The target is a killer toxin Kp4 domain-containing protein from sordariomyceta.

Target sequence: MHSNTAITILIALAGIGSVSAKGINCEGAAGCSFAGTGIAKKLQGYINSASDSTWFNNGQQIACANGICAFFQGTGGGWGSDAKRLAADIVGHGCGVCGSAPFYYPNPNDISTYGEMTFNAVGKDCGVCLCSDPNCSDP

Starting binder sequence: MKIYEAIKKLLKALKEIIGQNISDEELKKAIDKVVKEKKLDLSDENLEIVKKHILEFKKLGKTNPFDYFFPQ

Modelled complex:
């Protein structure tokens, strides 16, 4: 798929499919349409407050805002330093709410082998916080 | 989020209908009816966005509307 990011728009509207292992996308589930603006930057802010050495399991909610959470997907897990790096990549790509970055972005761009970090809609979030923060309310 | 709770209630009420051979027009009418009857807290703007996603879900032939909106 070439640089025409119409896929990003379609996925935000339809909530389907990741781009292949070519790079960062701003895709997400249909729930992403309701979160408002500035969510990706807000998540980055919470993630930046984590220790570089904190371990997050694959699928563990790292940070949440307005029903959107950051978590590793298709990985073996990752460190806080990985989460900070990948959050900056998603925000730097221009994603406003939801989006994903291959774990080893920019090379290799192989989500199917190494997975990704994603900002996406969840049915039950940890709050509006870094989820590991002891002051975070877990609903 | 209050809007996510309203969406979940709508999807629960419609889950048997969305994946079936129902016309787009009949599905829109069913959505409006459920929103009115259950007094779901959805603005006109958000309701239109919800309708578009439900119709796209149907067009794509997917089976789980909850995962379509909230995959985790």

All structures and effects on binding described here come from computation rather than experiment.

## Design 1: E56L/L60F/K62R

E56L/L60F/K62R scores below the starting binder, which remains the current lead. Binder residues E56 and L60 lie in helix 3 and K62 in the following loop, and none is in steady contact with the target. The variant cannot be placed on the target with confidence. No direct contact explains the drop, so an effect on the binder's own fold is possible.

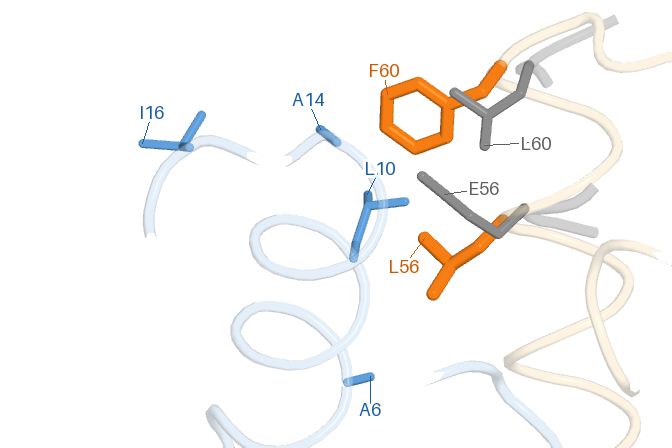
E56L and L60F with target A6, L10, A14 and I16; old side chains are gray, new ones orange and target residues blue. In every panel, a dashed line is a polar contact in that particular model; the description keeps to bonds found in a majority of the models.

## Design 2: K8H/F69W/F70L

K8H/F69W/F70L is predicted to destabilize the complex. In the current lead, K8 of helix 1 hydrogen-bonds to the backbone of target G123. Binder F69, in helix 4, packs against target A30 and F34 and forms a backbone hydrogen bond with G31, while the binder's loop residue F70 covers target V122 and G123. The variant has no reliable binding mode. Resizing both phenylalanines may spoil a close fit, although K8H could also contribute.

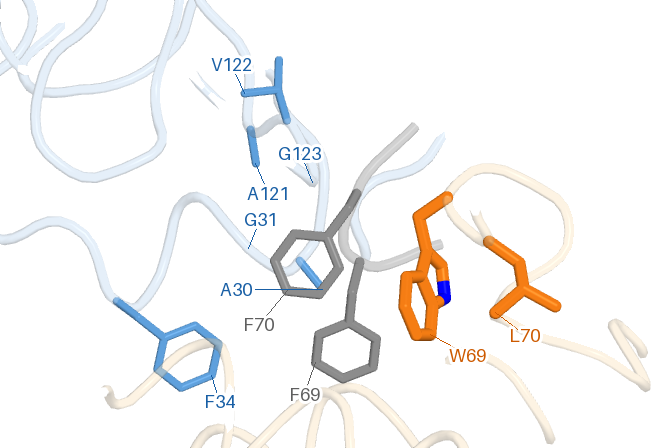
F69W and F70L in superimposed designs, with target A30, G31, F34, V122 and G123.

## Design 3: Y4I/N46H/F69M

Predicted affinity is much lower for Y4I/N46H/F69M. Binder Y4, in helix 1, originally hydrogen-bonds to the backbone of target G31 and lies against G31, F34 and G67, whereas binder N46, in helix 3, only grazes target F34. With the rings at binder positions 4 and 69 gone, the model finds no convincing arrangement. Lost aromatic packing is a plausible cause, but no substitution is tested alone.

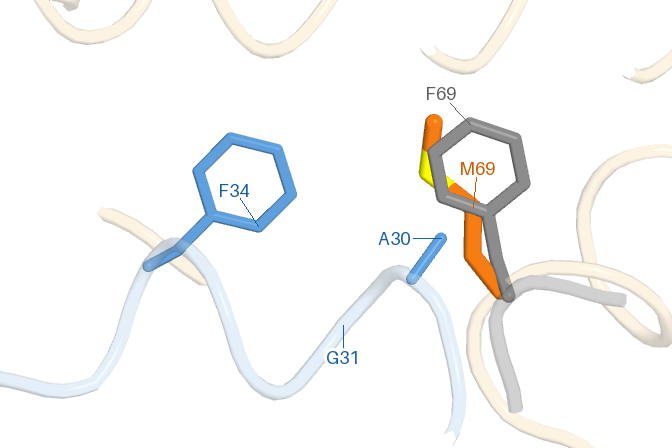
F69M with target A30, G31 and F34.

## Design 4: I7L/Y68P

I7L/Y68P is predicted to be strongly deleterious. In the current lead, I7 of helix 1 contacts target F34, and Y68 of helix 4 rests on target A30, sharing a backbone hydrogen bond with it. The variant's position on the target is uncertain. Proline lacks an amide hydrogen and restricts the main chain, so it may distort this segment, though a cost from I7L cannot be excluded.

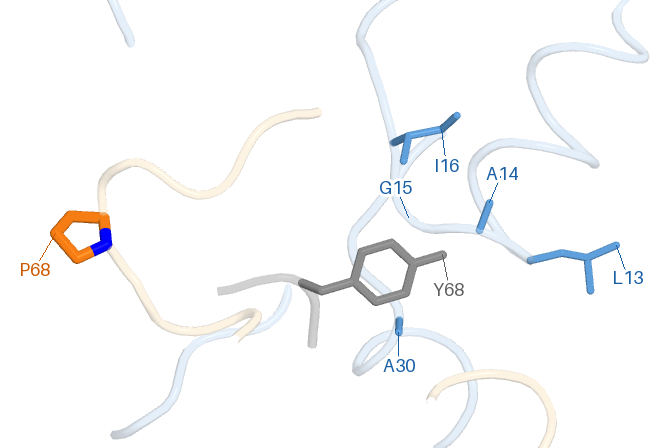
Y68P in superimposed designs, with target L13, A14, G15, I16 and A30.

## Design 5: Y4N

Y4N alone makes the design less likely to bind, by the model. The tyrosine's hydrogen bond to target G31 and its packing on G31, F34 and G67 give way to glancing contacts with target F34, N66 and G67. Asparagine can form hydrogen bonds, but it appears too short to fill the space that the ring occupies.

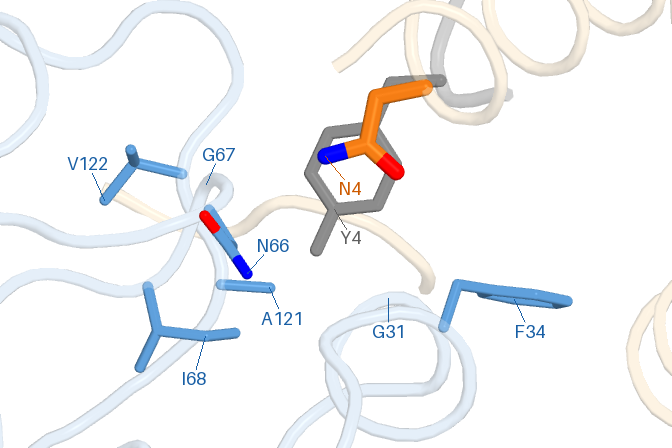
Y4N with target G31, F34, N66 and G67.

## Design 6: I7F/E56Y

I7F/E56Y scores far below the current lead, still the starting binder. Binder I7 normally packs against target F34, while binder E56 has no lasting partner on the target. No dependable complex emerges once both are aromatic. A ring at position 7 might crowd the side chains gathered around target F34, but the loss of the binder's glutamate may matter as much.

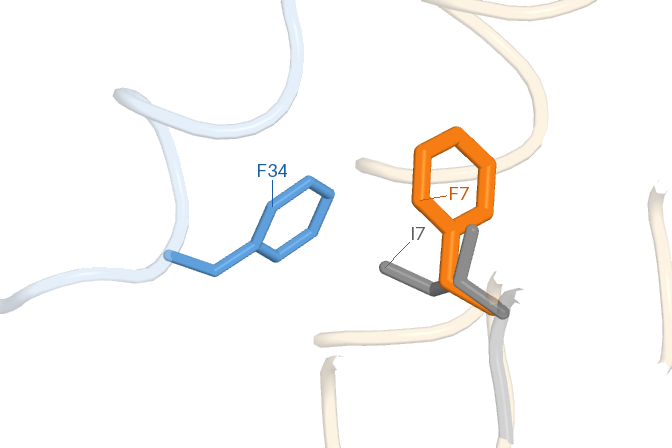
I7F in superimposed designs, with target F34.

## Design 7: I49L/V50I

I49L/V50I is predicted to stabilize the complex and becomes the current lead. Both helix 3 positions contact target F34 before and after the change. Elsewhere, binder H53 gains packing against target S33, and binder Y4 loses its contact with target F34. Leucine moves a branch point and isoleucine adds a carbon, so together they may fit the target's ring more closely while keeping its surroundings aliphatic.

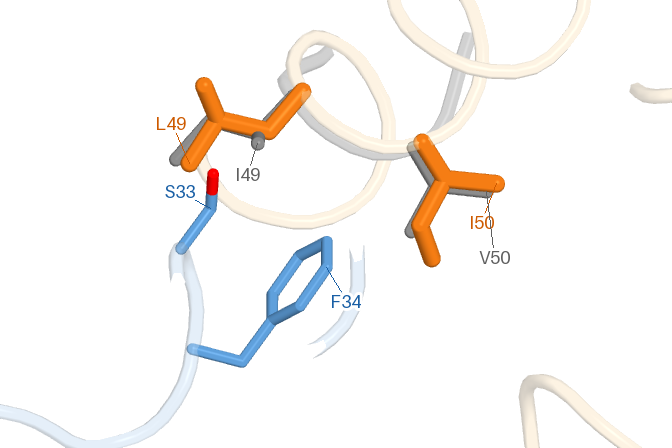
I49L and V50I with target S33 and F34.

## Design 8: K8Q

With K8Q, predicted affinity is higher, and the substitution is carried forward. Glutamine at this helix 1 position preserves the hydrogen bond to the backbone of target G123, although the lysine's packing there is absent in this model. A backbone partner needs no counter-charge, so a neutral amide may supply the bond at a smaller cost in shedding water.

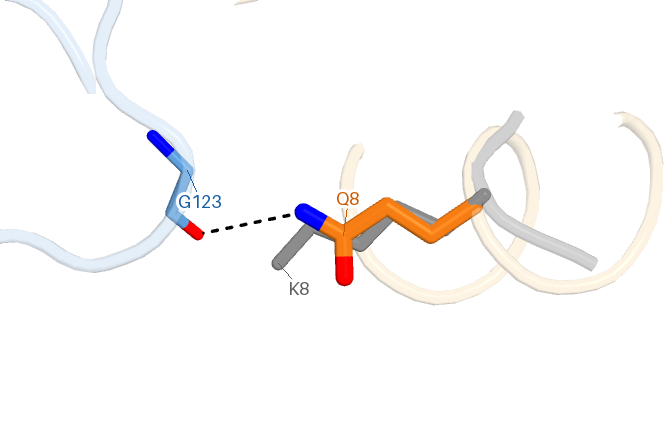
K8Q with target G123.

## Design 9: M1H/Q72Y

M1H/Q72Y is predicted to destabilize the complex substantially. At the binder's N terminus, M1 packs against target N66, whereas histidine only brushes N66, G67 and D125. At the C terminus, tyrosine keeps the contacts of Q72 with target F71 and V122, adds target Q73 and N120, and hydrogen-bonds to Q73. However, the hydrogen bonds to the backbone of target G59 and G123 disappear. The added contacts apparently fail to offset the losses at one or both ends.

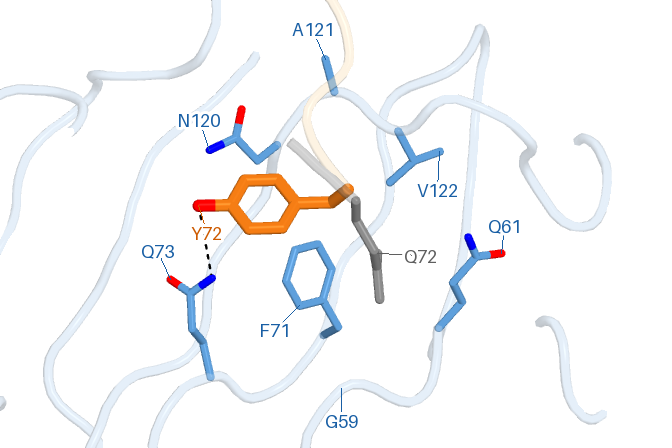
Q72Y with target G59, F71, Q73, N120 and V122.

## Design 10: Y4T

By the model, Y4T is much less likely to bind than the current lead. The tyrosine hydrogen-bonds to target G31 and packs against G31, G67 and A121, while threonine scarcely reaches target G67, V122 and G123. Binder M1 also loses its contact with target N66. New contacts, including a salt bridge from binder K2 to target D138, do not compensate, again suggesting that position 4 needs a long side chain.

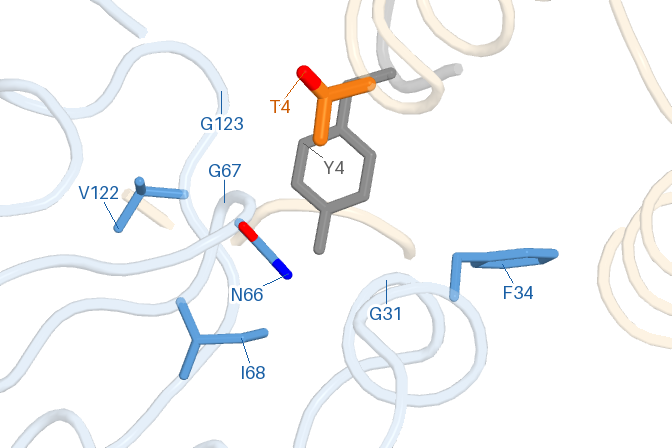
Y4T with target G31, G67, V122 and G123.

## Design 11: I3L/H53L/F69M

A large fall in predicted affinity follows I3L/H53L/F69M. All three original binder residues contact target F34, and H53, in helix 3, also lies against target A30 and S33 and hydrogen-bonds to S33. The variant's binding mode is unresolved. Leucine cannot form a side-chain hydrogen bond and methionine lacks the flat face of phenylalanine, so either could be responsible, but the individual effects are not separated.

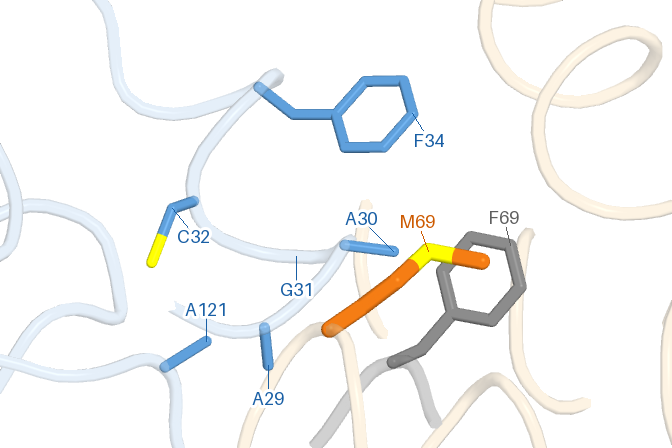
F69M in superimposed designs, with target A29, A30, G31 and F34.

## Design 12: I3L/T63K

I3L/T63K scores above the current lead and replaces it. Leucine at position 3 of helix 1 maintains packing against target F34, and the binder's loop position 63 has no steady target contact as either residue. Nearby in the sequence to L3, binder K2 gains salt bridges to target D125 and D138. Binder Y4 gives up its hydrogen bond and packing at target G31 and gains contact with G123, while binder M1 leaves target N66.

The benefit may come from this rearranged N terminus, though it cannot be assigned to either substitution. The result also suggests that I3L was not the main liability in design 11.

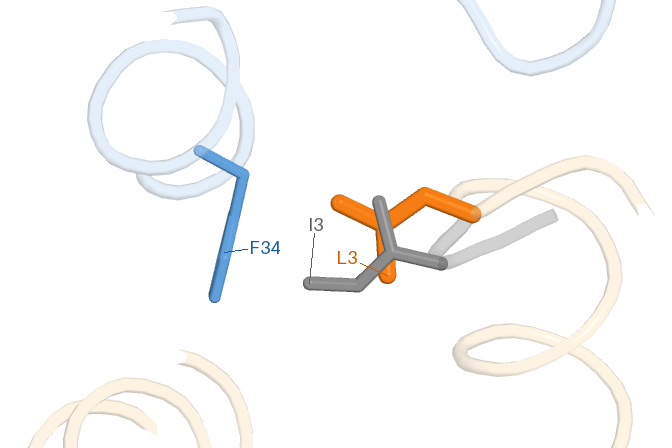
I3L with target F34.

## Design 13: L3Q/I7M/F70L

The model rates L3Q/I7M/F70L as far less likely to bind. In the current lead, L3 and I7 both meet target F34, and binder F70 spans target A121, V122 and G123. The variant yields no trustworthy placement. A polar residue and a more flexible one in helix 1, combined with a smaller side chain at position 70, may weaken both patches at once.

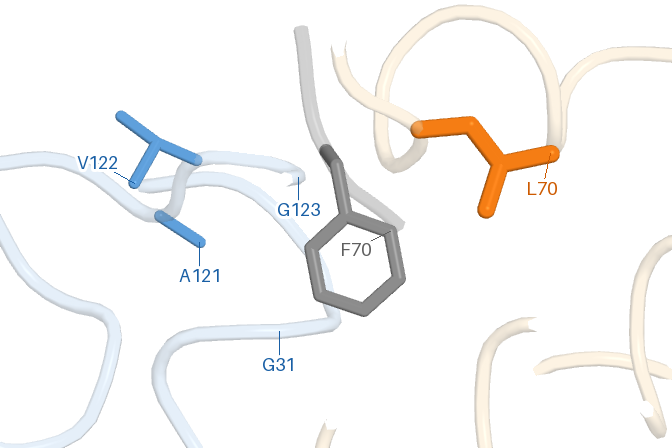
F70L in superimposed designs, with target G31, A121, V122 and G123.

## Design 14: Y4N/Y68F

Y4N/Y68F is predicted to be deleterious. Binder Y4 now packs against target G67, G123, K124 and D125 and hydrogen-bonds to both the backbone and side chain of D125. Asparagine offers only a hydrogen bond to the backbone of target V122. Binder F68 retains the tyrosine's packing and backbone bond with target A30, so Y4N is the likelier cause, in agreement with design 5.

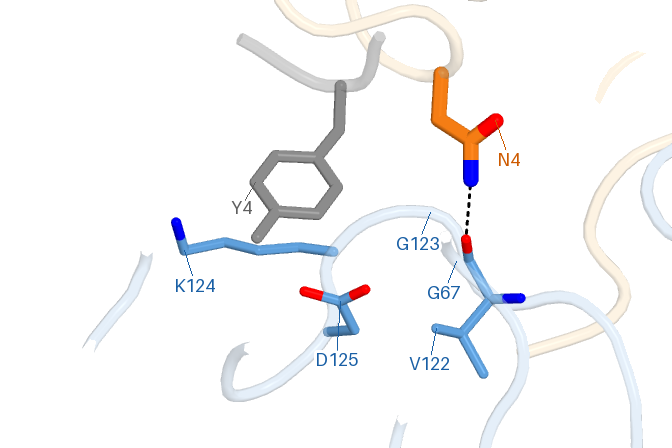
Y4N with target G67, V122, G123, K124 and D125.

## Design 15: L49F

L49F scores far below the current lead. The new ring in helix 3 still contacts target F34 and also reaches S33, and binder H53 gains packing against target S33 as well. These added contacts do not explain the decline. One possibility is that phenylalanine is too bulky or rigid for a site that accommodates isoleucine and leucine.

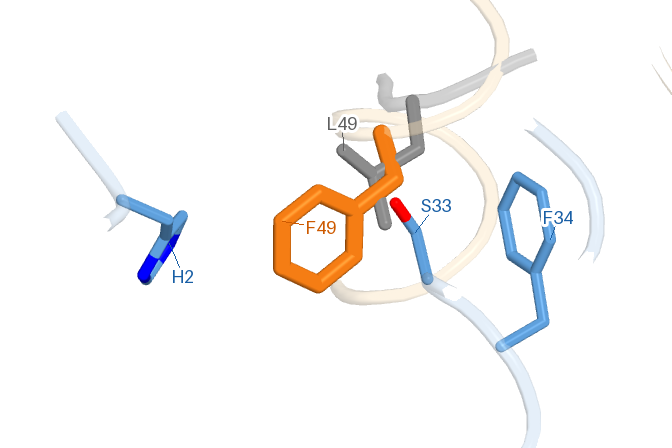
L49F with target H2, S33 and F34.

## Design 16: Q8M/L49A/Q72N

Q8M/L49A/Q72N sharply lowers predicted affinity. Before the change, binder Q8 and Q72 hydrogen-bond to the backbone of target G123 and G59, respectively, and binder L49 contacts target F34. Afterwards the complex cannot be modelled with confidence. Each substitution could contribute: methionine removes a hydrogen-bond donor, alanine removes hydrophobic bulk, and asparagine shortens the reach of the terminal amide.

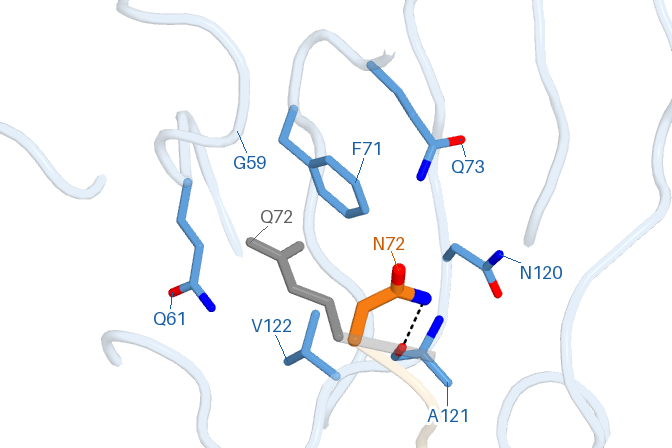
Q72N with target G59, Q61, F71 and V122.

## Design 17: E56R

On its own, E56R is predicted to be highly deleterious. Neither glutamate nor arginine at this helix 3 position touches the target consistently, so interface contacts offer no explanation. Designs 1 and 6 also remove the glutamate and score lower. Its negative charge may support the helix, where binder K52 and K59 are each about a turn away.

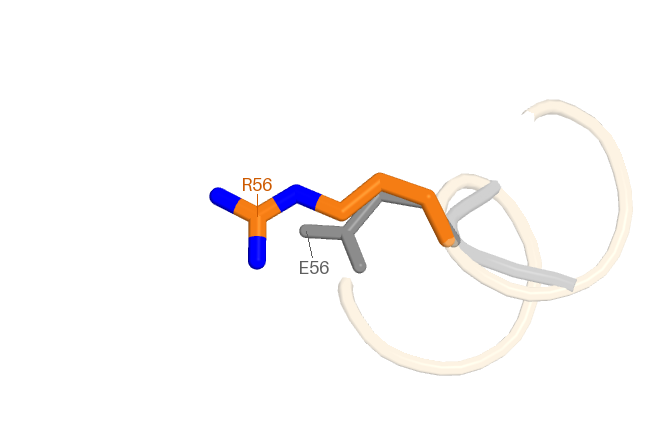
E56R, with no target residue near enough to be shown.

## Design 18: I17T/L55I/P65I

I17T/L55I/P65I is predicted to be beneficial, and all three substitutions are kept. They lie in binder helices 1, 3 and 4, respectively, and none engages the target steadily before or after, leaving the gain unexplained by contacts. An indirect effect is possible, such as a change in how helix 4 presents binder Y68 and F69 once the proline is gone, but no single substitution can be credited.

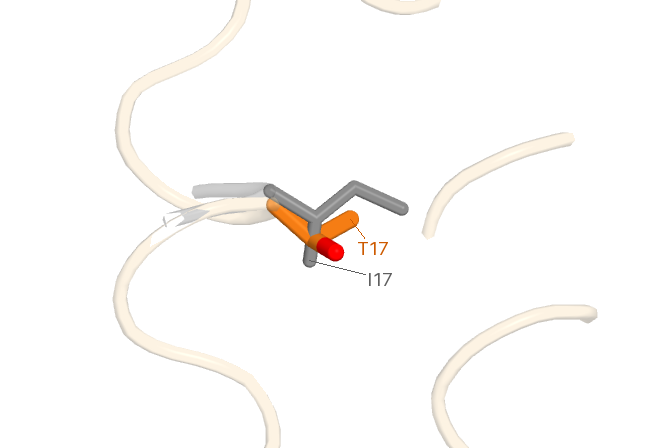
I17T in superimposed designs, with no target residue near enough to be shown.

## The resulting binder

Design 18 is the best overall and scores far above the starting binder, with a confidently predicted interface. It carries I3L/K8Q/I17T/I49L/V50I/L55I/T63K/P65I.

Final binder sequence: MKLYEAIQKLLKALKETIGQNISDEELKKAIDKVVKEKKLDLSDENLELIKKHIIEFKKLGKKNIFDYFFPQ

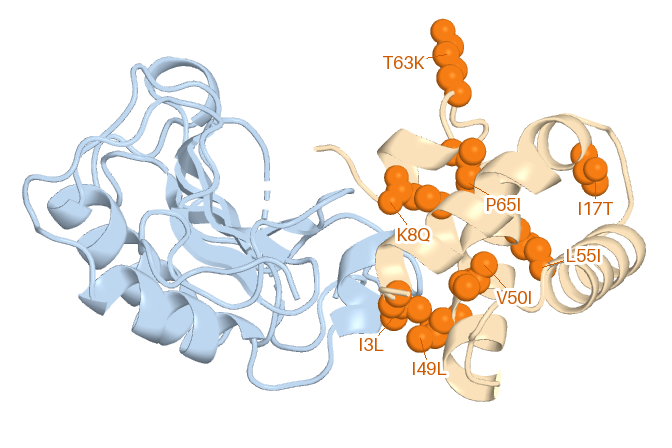
The whole final complex, with the target pale blue, the binder pale orange and side chains that differ from the start as orange spheres.

## What the predictions favor

The predictions favor surrounding target F34 with medium-sized aliphatic side chains, here binder L3, I7, L49 and I50, supported by N46, H53 and F69. Binder H53 also hydrogen-bonds to target S33, and the backbone of binder Y68 and F69 pairs with target A30 and G31.

Along target residues 121 to 125, the preferred binder has a tyrosine at position 4 for reach and hydrogen bonding, a neutral amide at 8 and a phenylalanine at 70. At the binder's ends, K2 pairs with target D125 and D138, and Q72 bonds to the backbone of target G59 and G123.

Single substitutions argue against a short polar residue at binder position 4, phenylalanine at 49 and arginine at 56, even though the last makes no steady target contact. Combined substitutions argue, less conclusively, against proline at 68 and against replacing I7, H53, F69, F70 or Q72. Overall, the model favors modest aliphatic adjustments around target F34 that preserve the binder's aromatic rings and backbone pairing, and it does not reward bulkier side chains simply for making more contacts.